# Designing a minibinder for an OmpH family protein

The target is a bacterial OmpH family outer membrane protein.

Target sequence: MKTILSLTAAFAFAATGATADTNTFQSIIGDAAKIQRDAQEISMQLKNKQPDFEAVKAKSEALSNDIKELRSDLAAFESTNPNLTGQQKKDWELVKTKAELLLIFSDQKNSLLSDGDVKKNRSMLRAYSDGIAKRAELLQQTAKRLSR

Starting binder sequence: MKYKYKLRIILPAGDGEPPKRVEYEIKDEEEAKEKVREFLRENFPNPDDLDYDEEEFAEAFEVEEGSPQVVAVKLKGSNRFVVISLEKEREDD

Co-folded model of the target and the binder:
């Protein structure tokens, strides 16, 4: 299978390419998938009659860290891939825009969580969490197009 | 049944400026739109800095009780976002 030989060559190149080569489209897709799962878990917890808000806070912290990891991987990718053109460049700009929206929504959700009225903010917390999950899914779709 | 609406308008931090957040209690969706347009005019005196999609803007105001809306509208002229959230609540609560 010719794909196996290409993968072997990629590993050899990665061994000589240092840290920048570890931030591939697969890393970005994986980061976004983790963000999607974390946001979905938060949304599901908030659907319970008596949500466990400590679990929501803990998962929101994990979500914030997942977004940091995504942004770090995006920065690394951009620094090593400056020559995107045409549709690839358009898709890359969409990935960056979606990642920025993930951060914005997460920051607003976290602000609501630190407000003393978490029970009153339940529906809005779900709205932000669902918005994060949807945008993370779209980011994955866009990143997959780039990897092809 | 009488409803009240909670509107939040957020301008995320940009260009060394801190984020801005305003909240209103208002009577209907039309007042919410007016408050957002006022906020945008006050923060972007040059209208060329706005250039946003009216359809995207309108989504923020399609709200039902128990189903708040959160929309990030891109201001293409300035390459920034405004986040609009609108929540419809029963007055008697």
């Amino acid at each position: 299978m010719k794909t196996i030989l290409s993968l072997t060559a990629a590993f050899a190149f990665a061994a000589t390419g240092a840290t920048a080569d570890t931030n591939t489209f697969q890393s970005i897709i994986g980061d976004a998938a983790k963000i999607q799962r974390d946001a979905q878990e938060i949304s599901m917890q908030l659907k319970n009659k008596q949500p466990d808000f400590e679990a929501v806070k803990a998962k929101s912290e994990a979500l914030s860290n997942d977004i940091k990891e995504l942004r770090s991987d995006l920065a690394a990718f951009e620094s090593t891939n400056p020559n995107l053109t045409g549709q690839q460049k358009k898709d890359w700009e969409l990935v960056k825009t979606k990642a920025e929206l993930l951060l914005i929504f997460s920051d607003q959700k976290n602000s609501l969580l630190s407000d003393g009225d978490v029970k009153k903010n339940r529906s809005m917390l779900r709205a932000y969490s669902d918005g994060i999950a949807k945008r993370a899914e779209l980011l994955q779709q866009t990143a997959k197009r780039l990897s092809r | 049944m009488k409803y009240k609406y909670k509107l939040r308008i957020i301008l995320p931090a940009g260009d060394g400026e801190p984020p801005k957040r305003v909240e209103y209690e208002i009577k209907d969706e039309e007042e919410a739109k007016e408050k957002v347009r006022e906020f945008l005019r006050e923060n972007f005196p040059n209208p060329d800095d706005l250039d946003y999609d009216e359809e995207e803007f309108a989504e923020a105001f399609e709200v039902e009780e128990g189903s708040p809306q959160v929309v990030a509208v891109k201001l293409k002229g300035s390459n920034r976002f405004v986040v609009i959230s609108l929540e419809k609540e029963r007055e008697d609560d």

All structures and outcomes here are computed predictions, and none has been measured in the laboratory.

## 1. F81->V

What does a smaller hydrophobic residue do in the binder's fourth strand?

Result: The modelled interface deteriorates. F81 lies against target E100, L101 and I104, whereas valine reaches only L101, probably covering too little of this helix. Binder V70 gains target M124, but binder R21 loses its hydrogen bond to target S111.

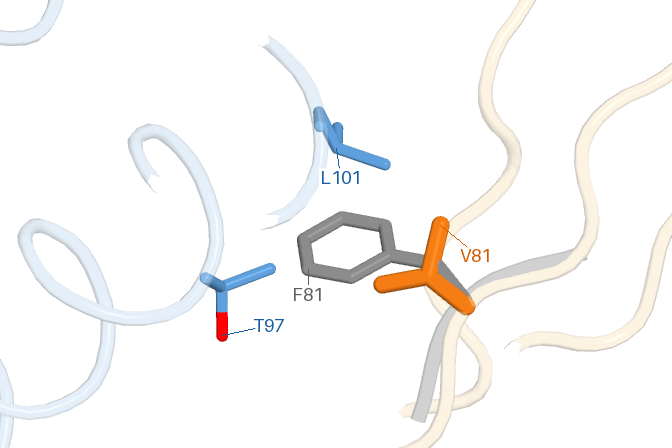
F81->V beside target T97 and L101, with the old side chain gray, the new one orange and target residues blue. The close-ups each come from a single predicted structure, whose polar contacts are dashed; the text goes by what most predictions agree on, which may be fewer bonds.

## 2. G66->D

How does an acidic side chain fare in this binder loop?

Result: The modelled interface deteriorates sharply. G66 only grazes target S123, yet with aspartate the binder has no reliable placement. The loop may need glycine's backbone freedom.

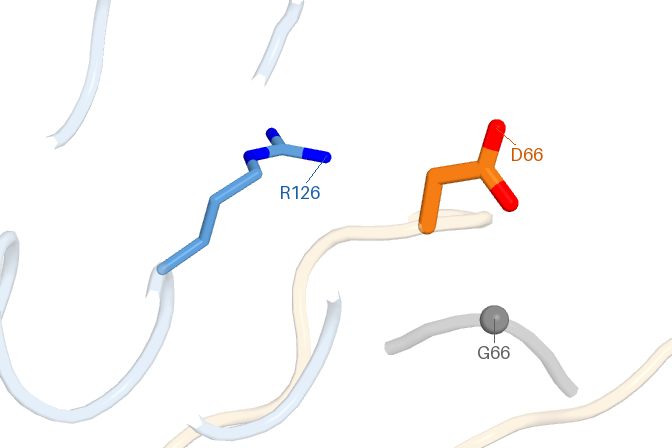
G66->D with target R126.

## 3. A60->S

What follows from adding a hydroxyl in the binder's second helix?

Result: There is a large deterioration in the modelled interface, and the binding position becomes uncertain. Neither outcome is explained by contacts, since A60 has no lasting ones with the target.

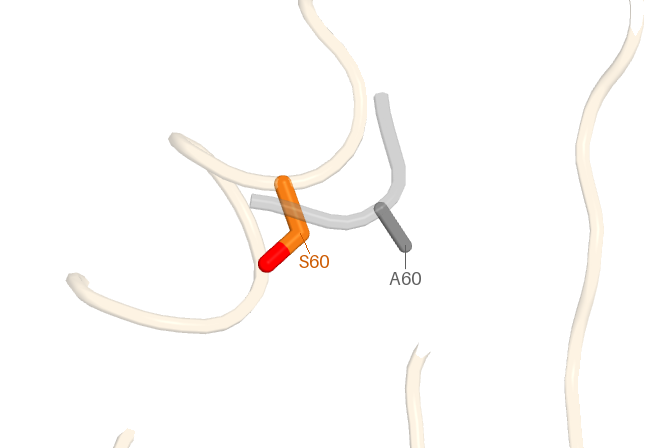
A60->S overlaid on the earlier pose, with no target residue near enough to draw.

## 4. R8->V/E59->N/V71->N

What happens when the first strand, second helix and third strand change together?

Result: The modelled interface improves, making this variant the current lead. N71 hydrogen-bonds to target R135, where valine had no stable contact. Position 8 gives up a faint touch on target L112, and position 59 stays off the interface.

Binder F81 adds target T97 and binder V83 adds target F105, though R21 loses target S111. No mutation can be credited alone, and all three carry forward.

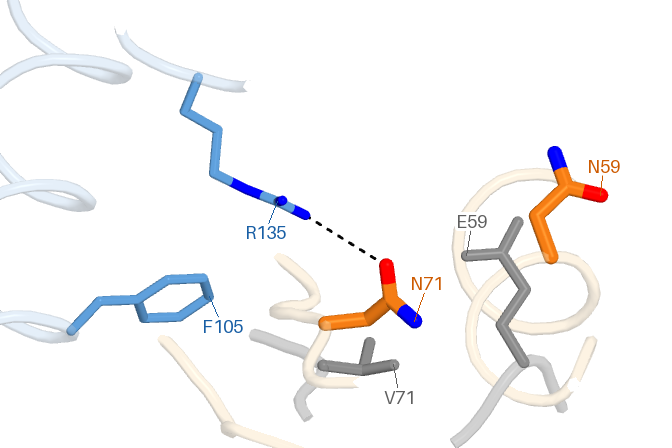
V71->N and E59->N with target F105 and R135.

## 5. S85->I

How does a branched hydrophobic residue compare with serine in the fourth strand?

Result: The modelled interface deteriorates greatly. Isoleucine turns a light touch on target M124 into real packing, but binder I10 loses target Q108. Extra bulk here may disturb the fit elsewhere.

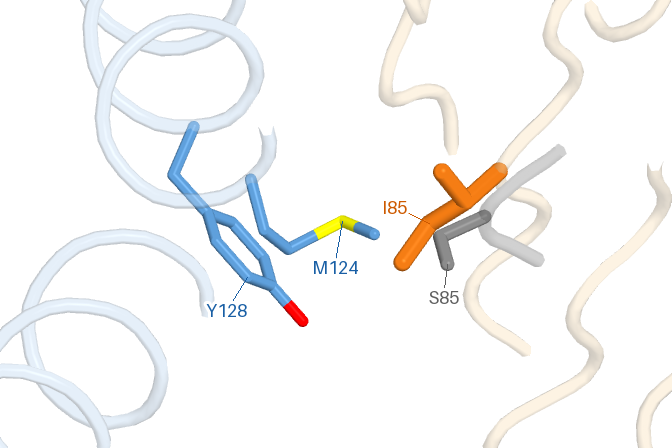
S85->I with target M124 and Y128.

## 6. P12->V

What comes of replacing proline in the loop after the first strand?

Result: The modelled interface improves greatly, and this variant becomes the current lead. Proline contacts target I104, while valine meets both I104 and E100.

The binder shifts: its P19 settles against target I104, its F81 reaches target L94, and its G66 backbone hydrogen-bonds to target S123. Valine plausibly frees the backbone while keeping a nonpolar surface for I104.

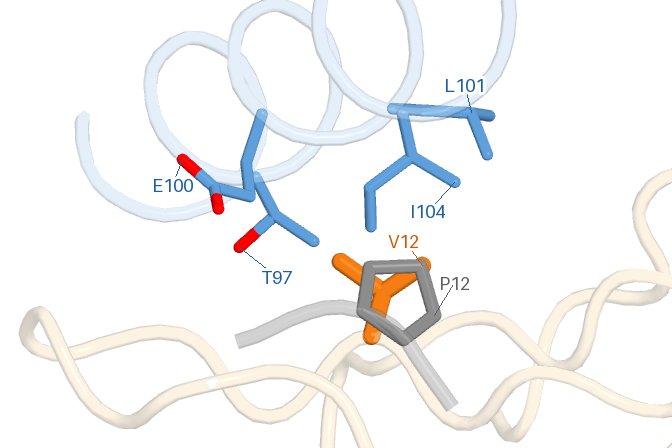
P12->V with target T97, E100, L101 and I104, the old binder overlaid on the new pose.

## 7. D15->K/S85->W/E87->F

What is the effect of a loop charge reversal plus two aromatics in the fourth strand?

Result: The modelled interface deteriorates markedly. K15 removes the like-charge pairing of D15 with target E93 but finds no stable partner. W85 leans on target M124, while F87 loses the contact glutamate had there.

The binder shifts. Its N71 bonds to target R135 and its F81 gains target E100 and I104, but I10 and P19 leave I104, and V12 leaves E100. Bulk at 85 is again a suspect, though not isolated.

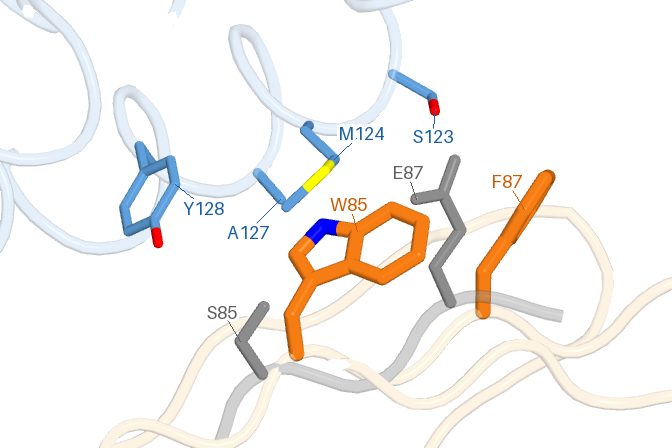
S85->W and E87->F with target S123, M124, A127 and Y128.

## 8. V70->I/A72->T/E87->T

How do three beta-branched replacements fare in the third and fourth strands?

Result: The modelled interface deteriorates steeply. I70 adds target M124 to valine's partners F105, A127 and Y128. T72 keeps target L101 and R135, adds F105 and hydrogen-bonds to R135. T87 retains target M124. These gains leave the decline unexplained, and show that more contact need not mean a better design.

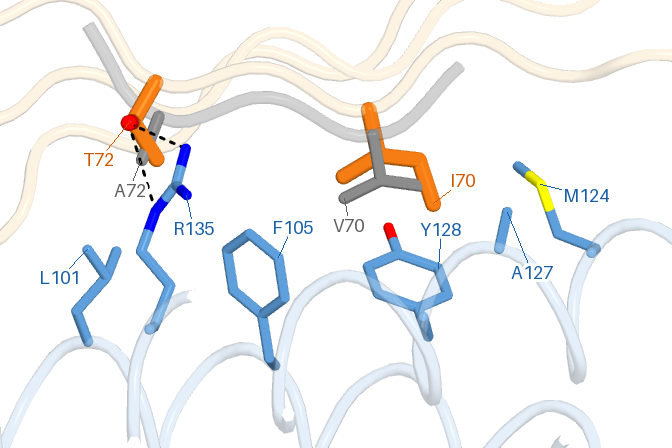
V70->I and A72->T with target L101, F105, M124, A127, Y128 and R135.

## 9. P19->W

What does a large aromatic do in the loop before the second strand?

Result: A large deterioration follows in the modelled interface. Proline rests on target I104, whereas tryptophan holds no steady contact. The binder shifts, and although F81 gains target E100 and I104, I10 loses I104, V12 loses E100 and G66 loses its bond to S123. The compact proline may help seat this loop.

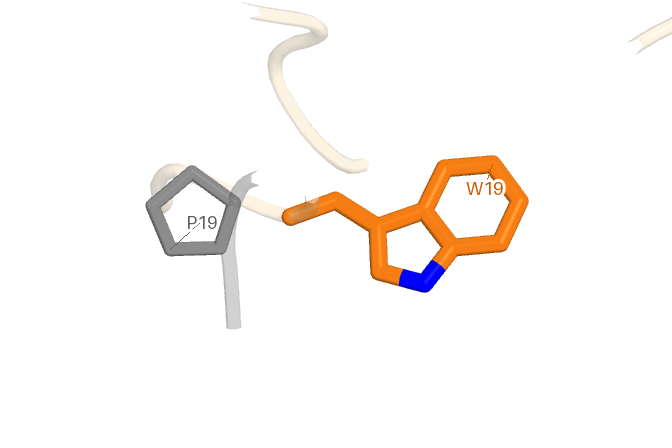
P19->W with the old binder overlaid on the new pose and no target residue near enough to draw.

## 10. R21->N/P68->N/N79->I

What follows from asparagines in the second strand and a loop, with isoleucine in the fourth strand?

Result: The modelled interface deteriorates heavily, and the binder sits in a different pose. Position 21 trades its hydrogen bond to target Q108 for one to Y128, also contacting M124. Position 68 moves from target S123 and M124 to R126. I79 lies against target T97, E100 and L101, where asparagine only skimmed that helix. The new contacts apparently cannot replace the old arrangement.

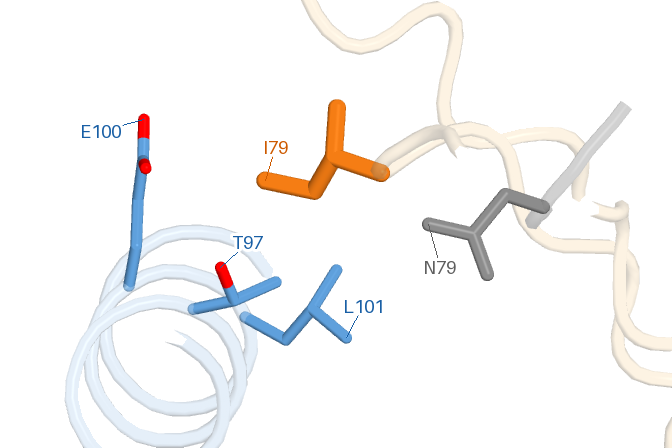
N79->I with target T97, E100 and L101, the old binder overlaid on the new pose.

## 11. R21->N/P68->Y/F81->W

What if asparagine at 21 is paired with larger rings at 68 and 81?

Result: The modelled interface deteriorates severely. N21 loses target Q108 and just brushes M124, while Y68 exchanges target S123 and M124 for a glancing contact with A127. W81 meets target E100 and I104 instead of L94, T97, K98 and L101. The binder shifts, with I10 and P19 losing I104 and V12 losing E100. Any of the mutations could be responsible.

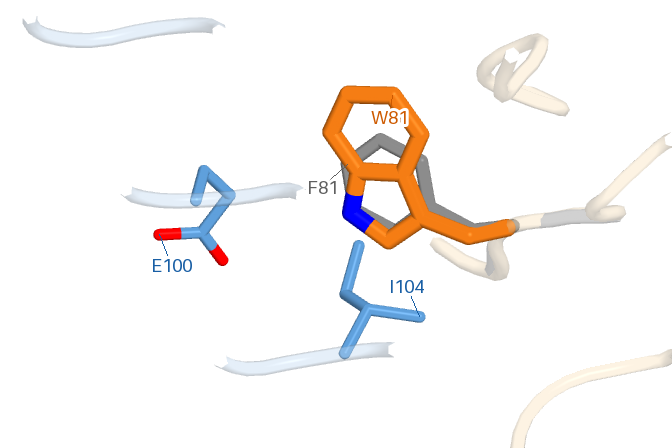
F81->W with target E100 and I104, the old binder overlaid on the new pose.

## 12. V12->A/A72->I/E87->W

What happens when a loop residue shrinks and two strand residues grow?

Result: The modelled interface deteriorates substantially. A12 hardly reaches target E100 and I104, I72 keeps L101 but loses R135, and W87 adds L112 to M124. Binder F81 gains target E100 and I104, but P19 loses I104, G66 loses its S123 bond and V70 loses A127. Alanine may be too short, though the other mutations could contribute.

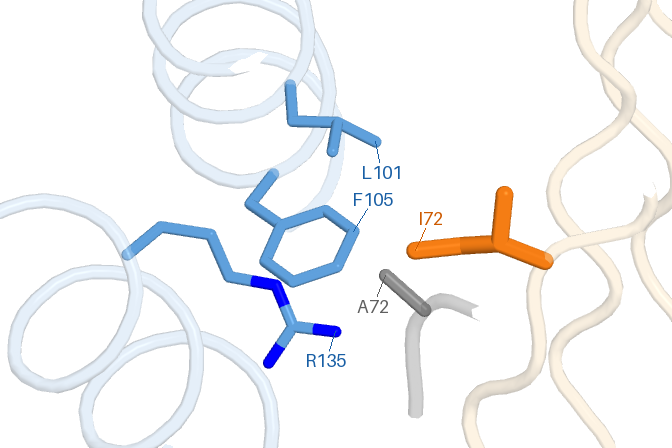
A72->I with target L101, F105 and R135.

## 13. G66->S

How does a small polar residue compare with glycine in this loop?

Result: The modelled interface deteriorates, although the backbone hydrogen bond to target S123 survives. Contacts do not explain this, but together with the aspartate variant it suggests that the loop prefers no side chain here.

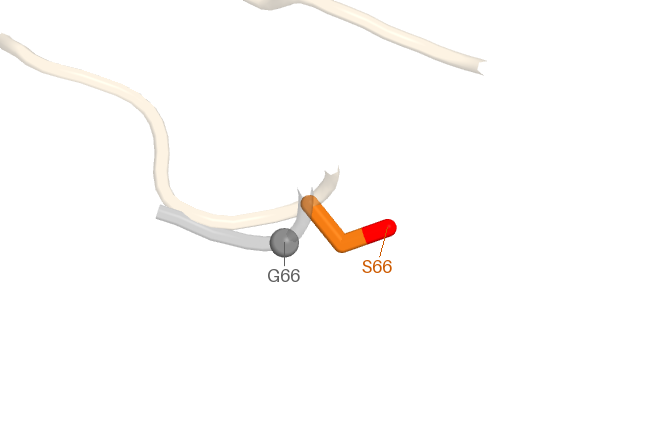
G66->S with the old binder overlaid on the new pose and no target residue near enough to draw.

## 14. R21->K/P68->V/S85->D

What do lysine and aspartate in the strands do alongside valine in a loop?

Result: The modelled interface deteriorates drastically, leaving no dependable pose. In the current lead, R21 bonds to target Q108, P68 rests on S123 and M124, and S85 grazes M124 and Y128. Placing a charge beside that largely nonpolar pair may be costly, but the effects cannot be separated.

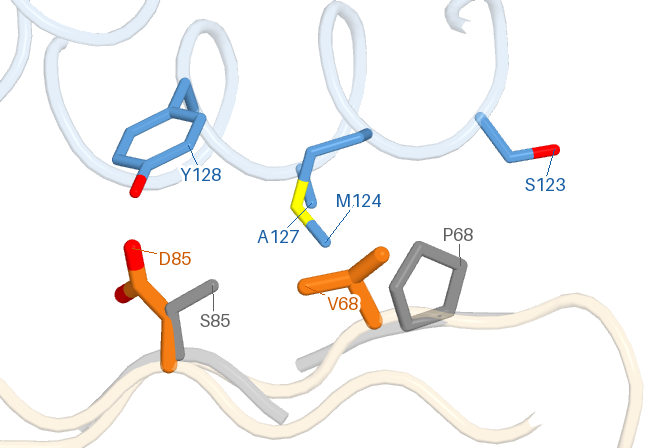
P68->V and S85->D overlaid on the earlier pose, with target S123, M124, A127 and Y128.

## 15. I10->F

How does an aromatic ring compare with isoleucine in the first strand?

Result: The modelled interface deteriorates. Isoleucine contacts target I104 and Q108, while phenylalanine keeps only Q108, and binder R21 loses its hydrogen bond to that residue. The ring probably fits this space less well.

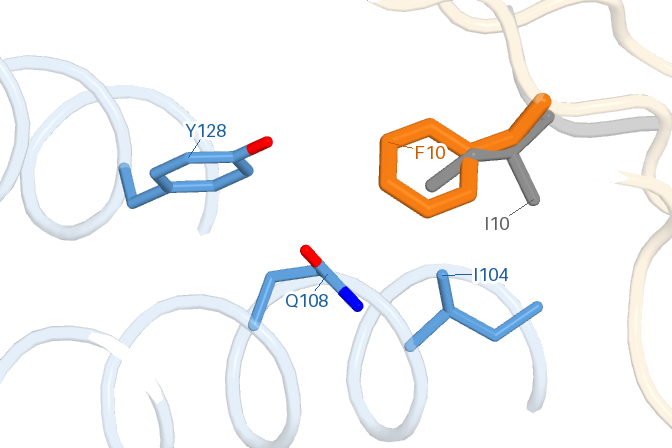
I10->F with target I104, Q108 and Y128.

## What this target wants from a binder

The best design is variant 6, carrying R8->V/P12->V/E59->N/V71->N. Its interface is confidently modelled and greatly improved over the start, although the bond from binder N71 to target R135 is not among its steady contacts.

Final binder sequence: MKYKYKLVIILVAGDGEPPKRVEYEIKDEEEAKEKVREFLRENFPNPDDLDYDEEEFANAFEVEEGSPQVNAVKLKGSNRFVVISLEKEREDD

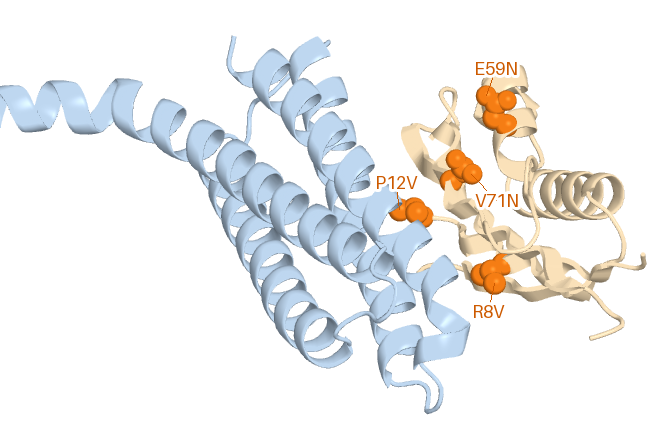
The final complex, with the target pale blue, the binder pale orange and the mutated side chains as orange spheres.

The predictions favor nonpolar side chains fitted to the target's helices. Compact binder residues I10, V12 and P19 surround target I104, and the ring of binder F81 spans target L94, T97, K98 and L101. Binder V70, A72 and V83 cover the patch formed by target L101, F105, A127, Y128 and R135, while binder P68 and E87 meet target M124. Hydrogen bonds run from binder R21 to target Q108 and from the binder's G66 backbone to target S123.

The predictions also favor keeping binder G66, A60 and the small S85. They argue against large aromatics at 10 and 19, shrinking F81, and gaining local contacts at the expense of the fit around target I104 and Q108.